# Side-chain recognition between a nanobody and an Amycolatopsis minor tail protein

Target, the minor tail protein from Amycolatopsis (possibly a single domain): MSDAVAGSVALAAEYNKALANIRDLDARLRALEGATSSSLGRIAGSRRTAGVGPAAFTTETLLQAVTFTVQTGRRYRVTMDYQYVGSDTSYFGVWGRYAAGPTVTNTGTQFYYRDTSPGSPGNWEGPRVITAETTGLPAGQVTIGFFVRRTSGSGTNDFRADTGQPAFMWVDDVGI

Starting nanobody, numbered sequentially along the chain: EVQLVESGGGLVQAGGSLRLSCVASGIISGLDQMAWYRQPPGNERDWVATIQYDNTIYADSVKGRFTVSRDNAKNTLYLQMNSLEPEDTATYYCWDIARDIWGQGTLVTVSS

Predicted structure:
Amino acid sequence: MSDAVAGSVALAAEYNKALANIRDLDARLRALEGATSSSLGRIAGSRRTAGVGPAAFTTETLLQAVTFTVQTGRRYRVTMDYQYVGSDTSYFGVWGRYAAGPTVTNTGTQFYYRDTSPGSPGNWEGPRVITAETTGLPAGQVTIGFFVRRTSGSGTNDFRADTGQPAFMWVDDVGI
Amino acid sequence: EVQLVESGGGLVQAGGSLRLSCVASGIISGLDQMAWYRQPPGNERDWVATIQYDNTIYADSVKGRFTVSRDNAKNTLYLQMNSLEPEDTATYYCWDIARDIWGQGTLVTVSS
């Protein structure tokens, strides 16, 4: 906004212009807030009714994946709920990876890693939940997957599921 | 060692149907994470469908015409292709995603 100029007509014109601009910006901000702040919730999911393992998993092995459509500028949260059973002092890692298109392999772009230590030999079973937000996903069709591999120790791991107790993986659109 | 062998390809008239089979040998567990791809003559491989456990997704060009199914007791993945069009002419491949193993392919030719 410029300094005041001589004459009340010129000052009123500058004031009215500034006020109109403020009103326009306010309307645009309110429309943007309404459109872009909203979470769309769960947009995709994957249901698994069969176990993966028991096995040593000496290479990264796909546990579960979800394919969905990425819209530019939106944020996504992926969740995987699964049952784990370890047979011995078997340490394993969990990698989250993505790729453009309808599939993902262990060469996909990593966005998540957690190394999971087993308990004592008598602590072999429990549910696990992974939640991670992603950024930088390419627009269009994308697949996110979680992969498992034994990182140290011995024995096997078993990622259980059946029709009565399925494992789920899903994606939420959490807005901007 | 796991091997995948496709079969059921052949010559079919436009509007016809075929069912492709992909049989896995050397496998004890099921075919739970699989895909179908096709390679039209002189072109790159195109994705057709993916099955991951209870979830199946299809390329837009085949939705409503193609159906993926499997019979884990027979270690066989199927692709039922209905309402075939000349643009569906291709060599069709199955891919075991979890094990990263491809079949050798089966040729489908759709005549007008």

All structures and binding effects described here are computed predictions, not measurements.

## A to I at position 98

Changing A to I at position 98, in the nanobody's CDR3, gives a far poorer predicted binder. A98 has no steady contact with the target, yet the I98 mutant cannot be placed with confidence. The contacts leave this unexplained, although a branched side chain may not fit where a methyl group does.

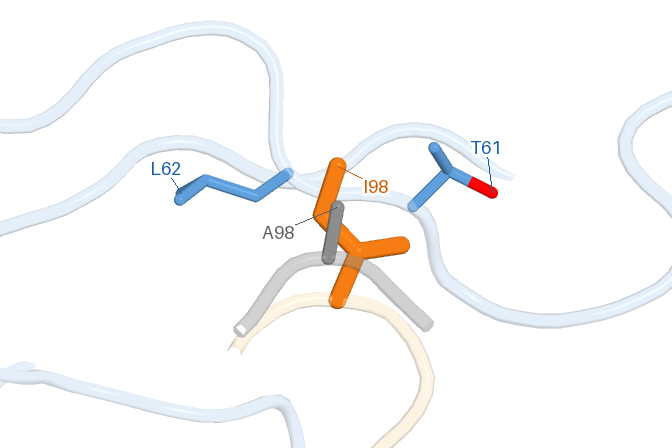
A to I at position 98 near target T61 and L62, with the old side chain in gray, the new one in orange and target residues in blue. Dashes in these pictures mark polar contacts in a single prediction; a bond that most other predictions lack is treated as absent in the text.

## Y to F at position 53

The Y to F mutation at position 53, in CDR2, leaves predicted affinity essentially unchanged. Y53 lies against target R48 and A50, and F53 keeps the R48 contact. The ring appears sufficient in this setting, where the hydroxyl has no hydrogen-bond partner on the target. The parent sequence is retained.

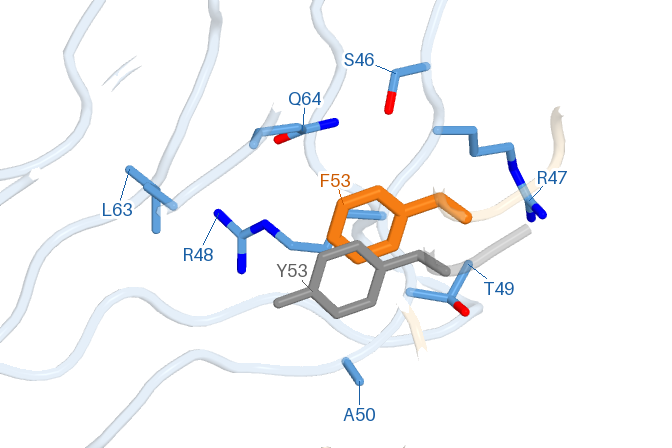
Y to F at position 53, with target S46 through A50, L63 and Q64.

## W to L at position 95

With W changed to L at position 95, in CDR3, the mutant ranks far lower. W95 rests on target loop residues T103 and T105, whereas L95 yields no reliable complex. Leucine is also hydrophobic, but probably cannot replace the broad, flat face of the indole.

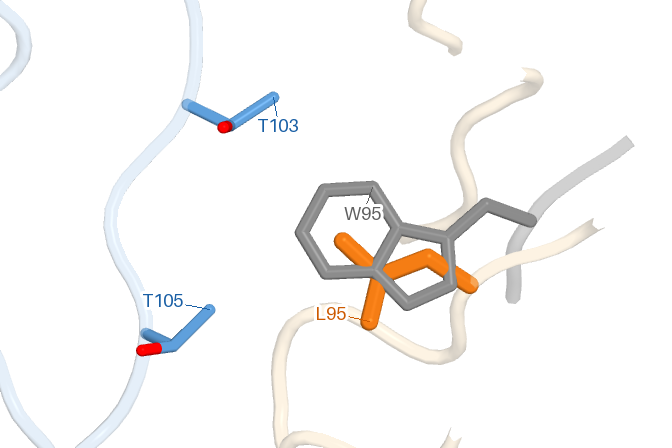
W to L at position 95, with target T103 and T105.

## I to T at position 57

Replacing I with T at position 57, in CDR2, is computed to be strongly unfavorable. I57 packs against T67 on a target strand, and the mutant has no well-defined binding mode. Threonine keeps the branching but is smaller and more polar, which suggests that this contact needs nonpolar bulk.

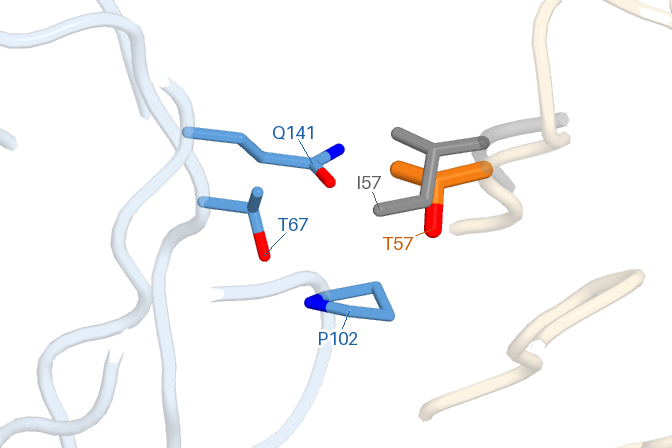
I to T at position 57, with target T67, P102 and Q141.

## N to P at position 55

The predicted effect of N to P at position 55, in CDR2, is negative. N55 touches target S46 and forms hydrogen bonds to it and to the backbone of R47. With P55, the placement becomes uncertain. Proline lacks the side-chain amide and constrains the main chain, and either could account for the decline.

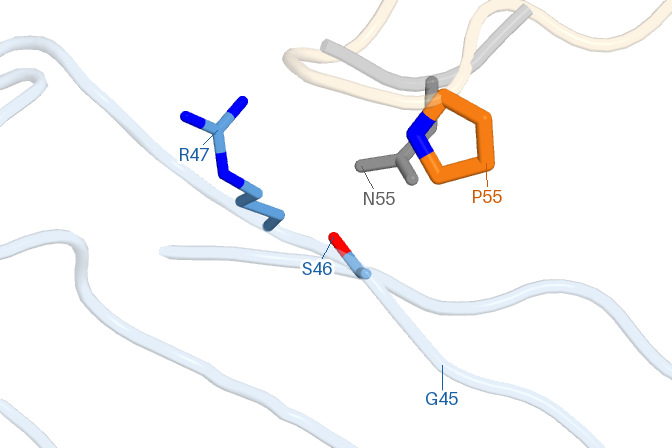
N to P at position 55, with target G45, S46 and R47.

## I to H at position 57

An I to H mutation at position 57 makes predicted affinity much lower. The isoleucine's contact with target T67 gives way to a complex that cannot be modelled reliably. Histidine is flat and polar, unlike threonine in shape, so the two results together point to a preference for an aliphatic, hydrophobic side chain.

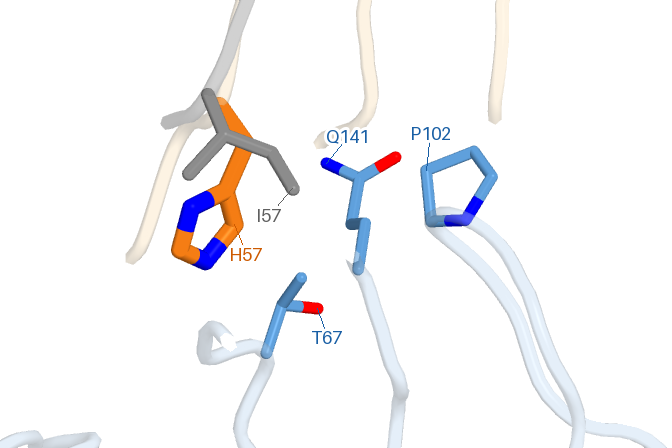
I to H at position 57, with target T67, P102 and Q141.

## I to L at position 97

The mutant with I changed to L at position 97, in CDR3, ranks higher and becomes the parent sequence. Both isomers pack against target T103. The differences lie elsewhere: nanobody A98 gains a main-chain hydrogen bond with the backbone of target L62, while nanobody N55 stops packing against target S46. Moving the branch point away from the backbone may let CDR3 settle against the target strand.

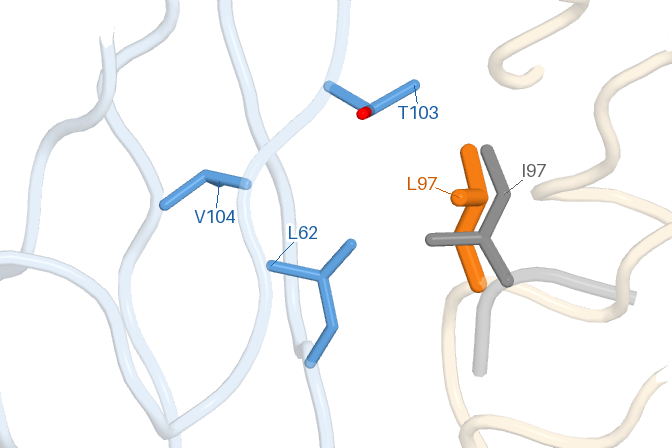
I to L at position 97, with target L62, T103 and V104.

## Q to N at position 52

Shortening Q to N at position 52, in CDR2, is computed to be highly unfavorable. In the parent sequence, Q52 lies against target A65 and hydrogen-bonds to its backbone. No dependable pose emerges for N52. The amide survives, but with one methylene fewer it probably cannot reach the strand.

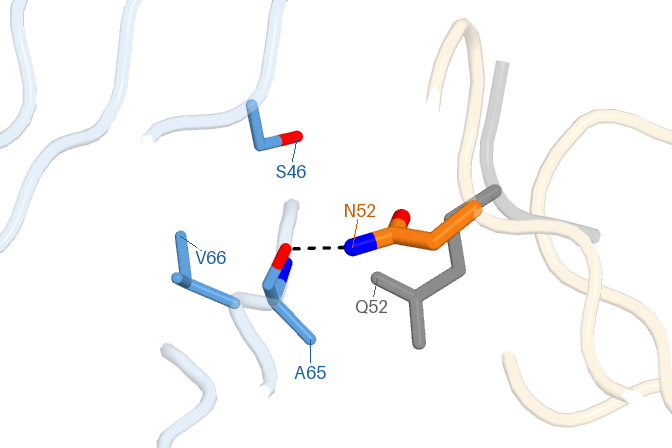
Q to N at position 52, with target S46, A65 and V66.

## Y to F at position 53 alongside L97

In the parent sequence carrying L97, Y to F at position 53 produces a much poorer predicted binder. Y53 now hydrogen-bonds to the backbone of target L63. F53 preserves the packing against target R48 and A50 but cannot make that bond. This likely explains why a previously neutral mutation is costly: the hydroxyl matters once it has a partner.

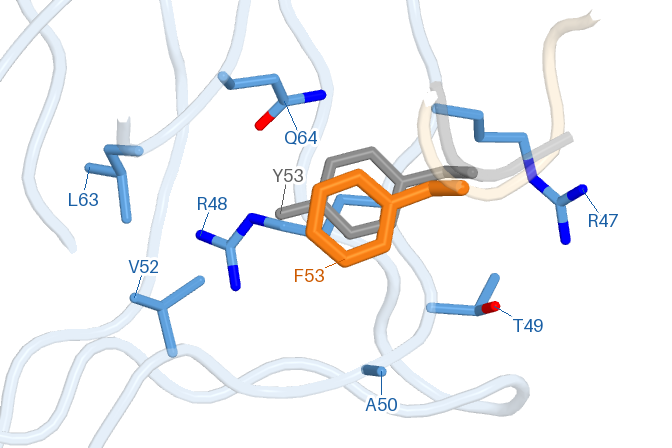
Y to F at position 53, with target R47 through A50, V52, L63 and Q64.

## Q to L at position 33

Predicted affinity is much higher when Q becomes L at position 33, in CDR1, and this mutant is the new parent sequence. Q33 touches target L62 and hydrogen-bonds to its backbone. L33 gives up the bond and keeps the packing, pairing one leucine with another.

Elsewhere, nanobody I28 comes to rest on target V52 and F57, and nanobody T50 gains a hydrogen bond to the backbone of target P102. The salt bridge from nanobody D54 to target R47 disappears. The added hydrophobic contact plausibly outweighs the polar interactions lost.

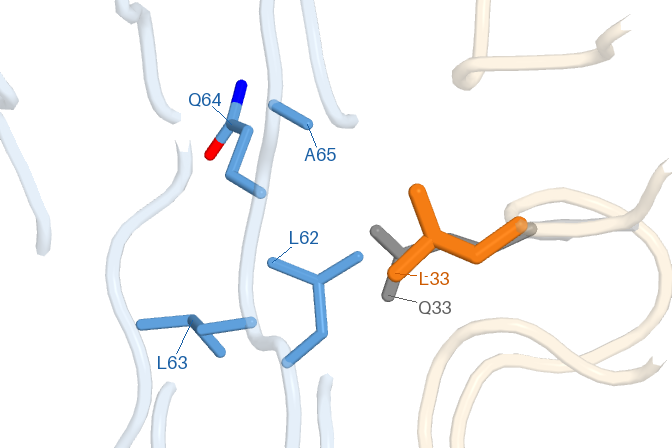
Q to L at position 33, with target L62, L63, Q64 and A65.

## D to N at position 54

Changing D to N at position 54, in CDR2, is computed to be about neutral, and D54 stays. Both residues lie against target S46 and R47 and hydrogen-bond to the R47 backbone. The mutant also brings nanobody framework residue W47 against target Q141, without evident benefit. With the salt bridge already gone, the negative charge seems dispensable.

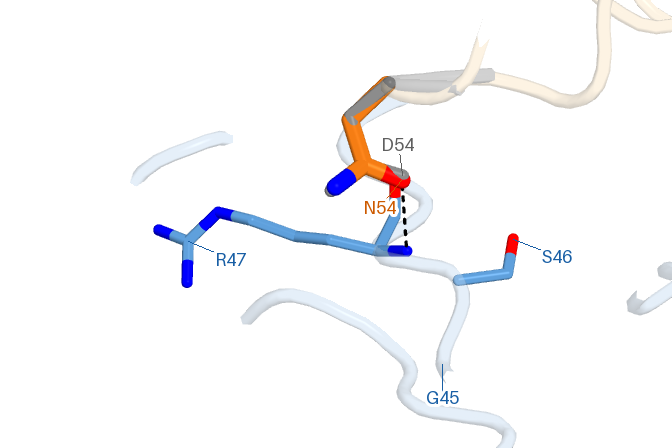
D to N at position 54, with target G45, S46 and R47.

## Q to V at position 52

The Q to V mutant at position 52 ranks far below the parent sequence. Q52 here runs along target A65 and V66 and hydrogen-bonds to both the backbone and side chain of T67. V52 leaves the binding mode unresolved. Valine is short and nonpolar, so this result and the asparagine one suggest that a polar group on a sufficiently long side chain is needed.

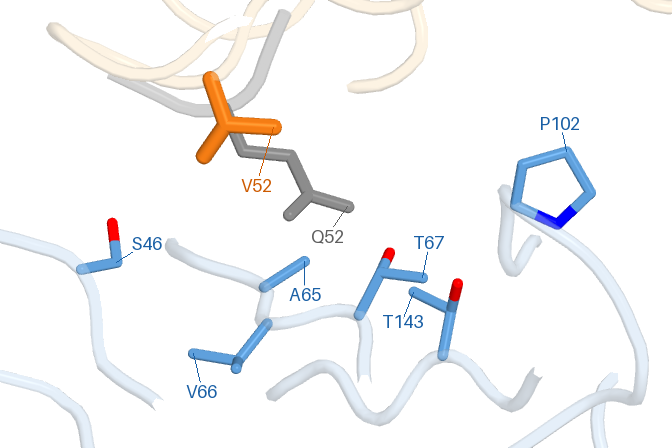
Q to V at position 52, overlaid on the parent's pose, with target S46, A65, V66, T67, P102 and T143.

## D to E at position 100

Lengthening D to E at position 100, in CDR3, has no appreciable predicted effect. D100 only grazes target T105, whereas E100 packs against T105 and N106 and hydrogen-bonds to the N106 backbone. Nanobody R99 gains a hydrogen bond to target T61, and nanobody L97 shifts from target T103 to L62. However, nanobody Q52 loses its contact with target V66 and its bond to the T67 backbone. Gains and losses appear to cancel, and D100 is kept.

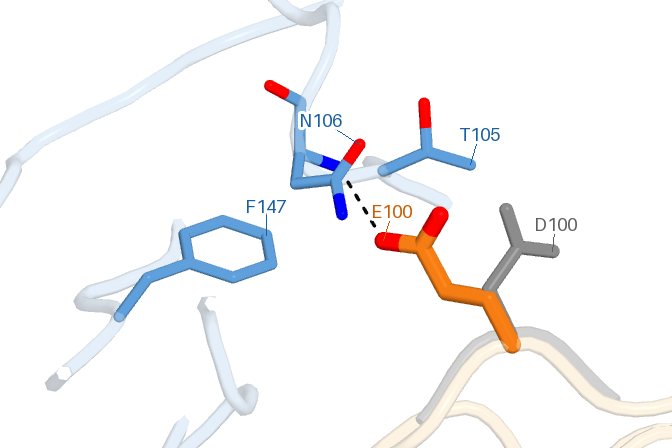
D to E at position 100, with target T105, N106 and F147.

## L to P at position 97

The predicted effect of L to P at position 97 is strongly negative. L97 rests on target T103, while P97 gives no trustworthy complex. Proline offers less reach and restricts the backbone, perhaps disturbing the neighboring hydrogen bond from nanobody A98 to target L62.

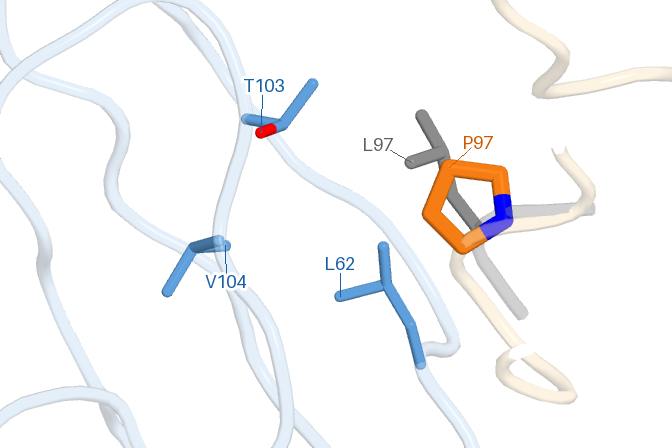
L to P at position 97, overlaid on the parent's pose, with target L62, T103 and V104.

## L to M at position 33

Exchanging L for M at position 33 yields a far poorer predicted binder. M33 keeps the contact with target L62 and extends to Q64 and A65, but nanobody I28 loses its packing against target V52 and F57. Those I28 contacts are also absent with Q33, suggesting that compact, branched leucine positions CDR1 better than either longer side chain.

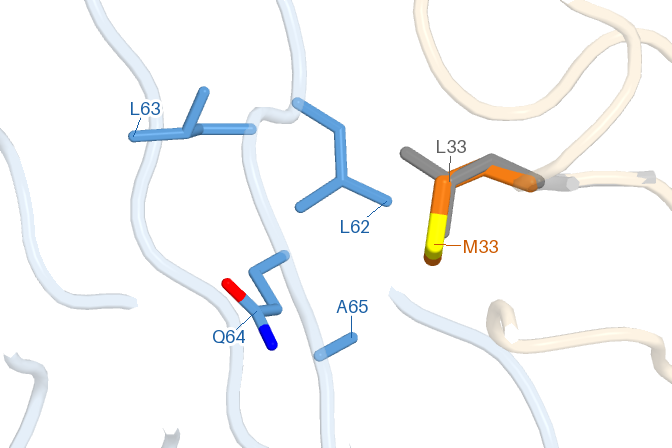
L to M at position 33, with target L62, L63, Q64 and A65.

## What the target wants from a binder

The best design carries I to L at position 97 and Q to L at position 33. It ranks far higher than the starting nanobody, and its interface is predicted with confidence.

Its sequence: EVQLVESGGGLVQAGGSLRLSCVASGIISGLDLMAWYRQPPGNERDWVATIQYDNTIYADSVKGRFTVSRDNAKNTLYLQMNSLEPEDTATYYCWDLARDIWGQGTLVTVSS

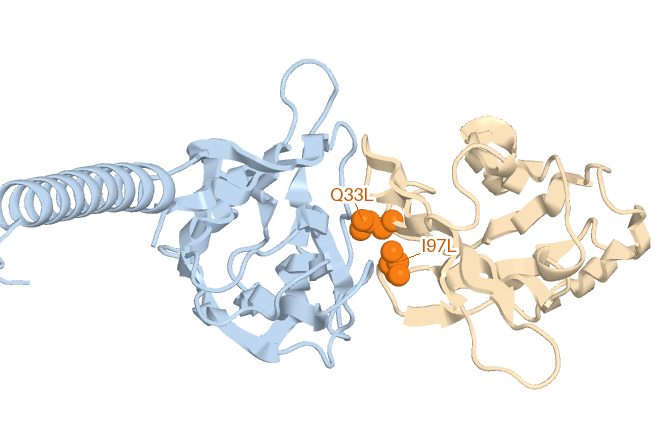
The final complex, with the target in pale blue, the nanobody in pale orange and the changed side chains as orange spheres.

The predictions favor hydrophobic side chains of specific shape on the nanobody: L33 against target L62, I57 against target T67, and W95 and L97 on the loop containing target T103. Nanobody I28 covers target V52, G53 and F57, while framework Y37 and W47 meet target T103 and P102, although these three nanobody positions are untested.

They also favor hydrogen bonds to the target's strands. Nanobody Q52 supplies a long amide for target T67, Y53 a hydroxyl for the target L63 backbone, and the small A98 a main-chain link to target L62. Position 54 accepts D or N, and position 100 accepts D or E.

The computed results argue against proline at nanobody positions 55 and 97, polar replacements at 57, shorter side chains at 52 and 95, a bulky branched residue at 98, methionine at 33, and removing the Y53 hydroxyl once it is bonded. Extra contacts at one position bring no predicted gain in these mutants when they displace well-fitted ones elsewhere.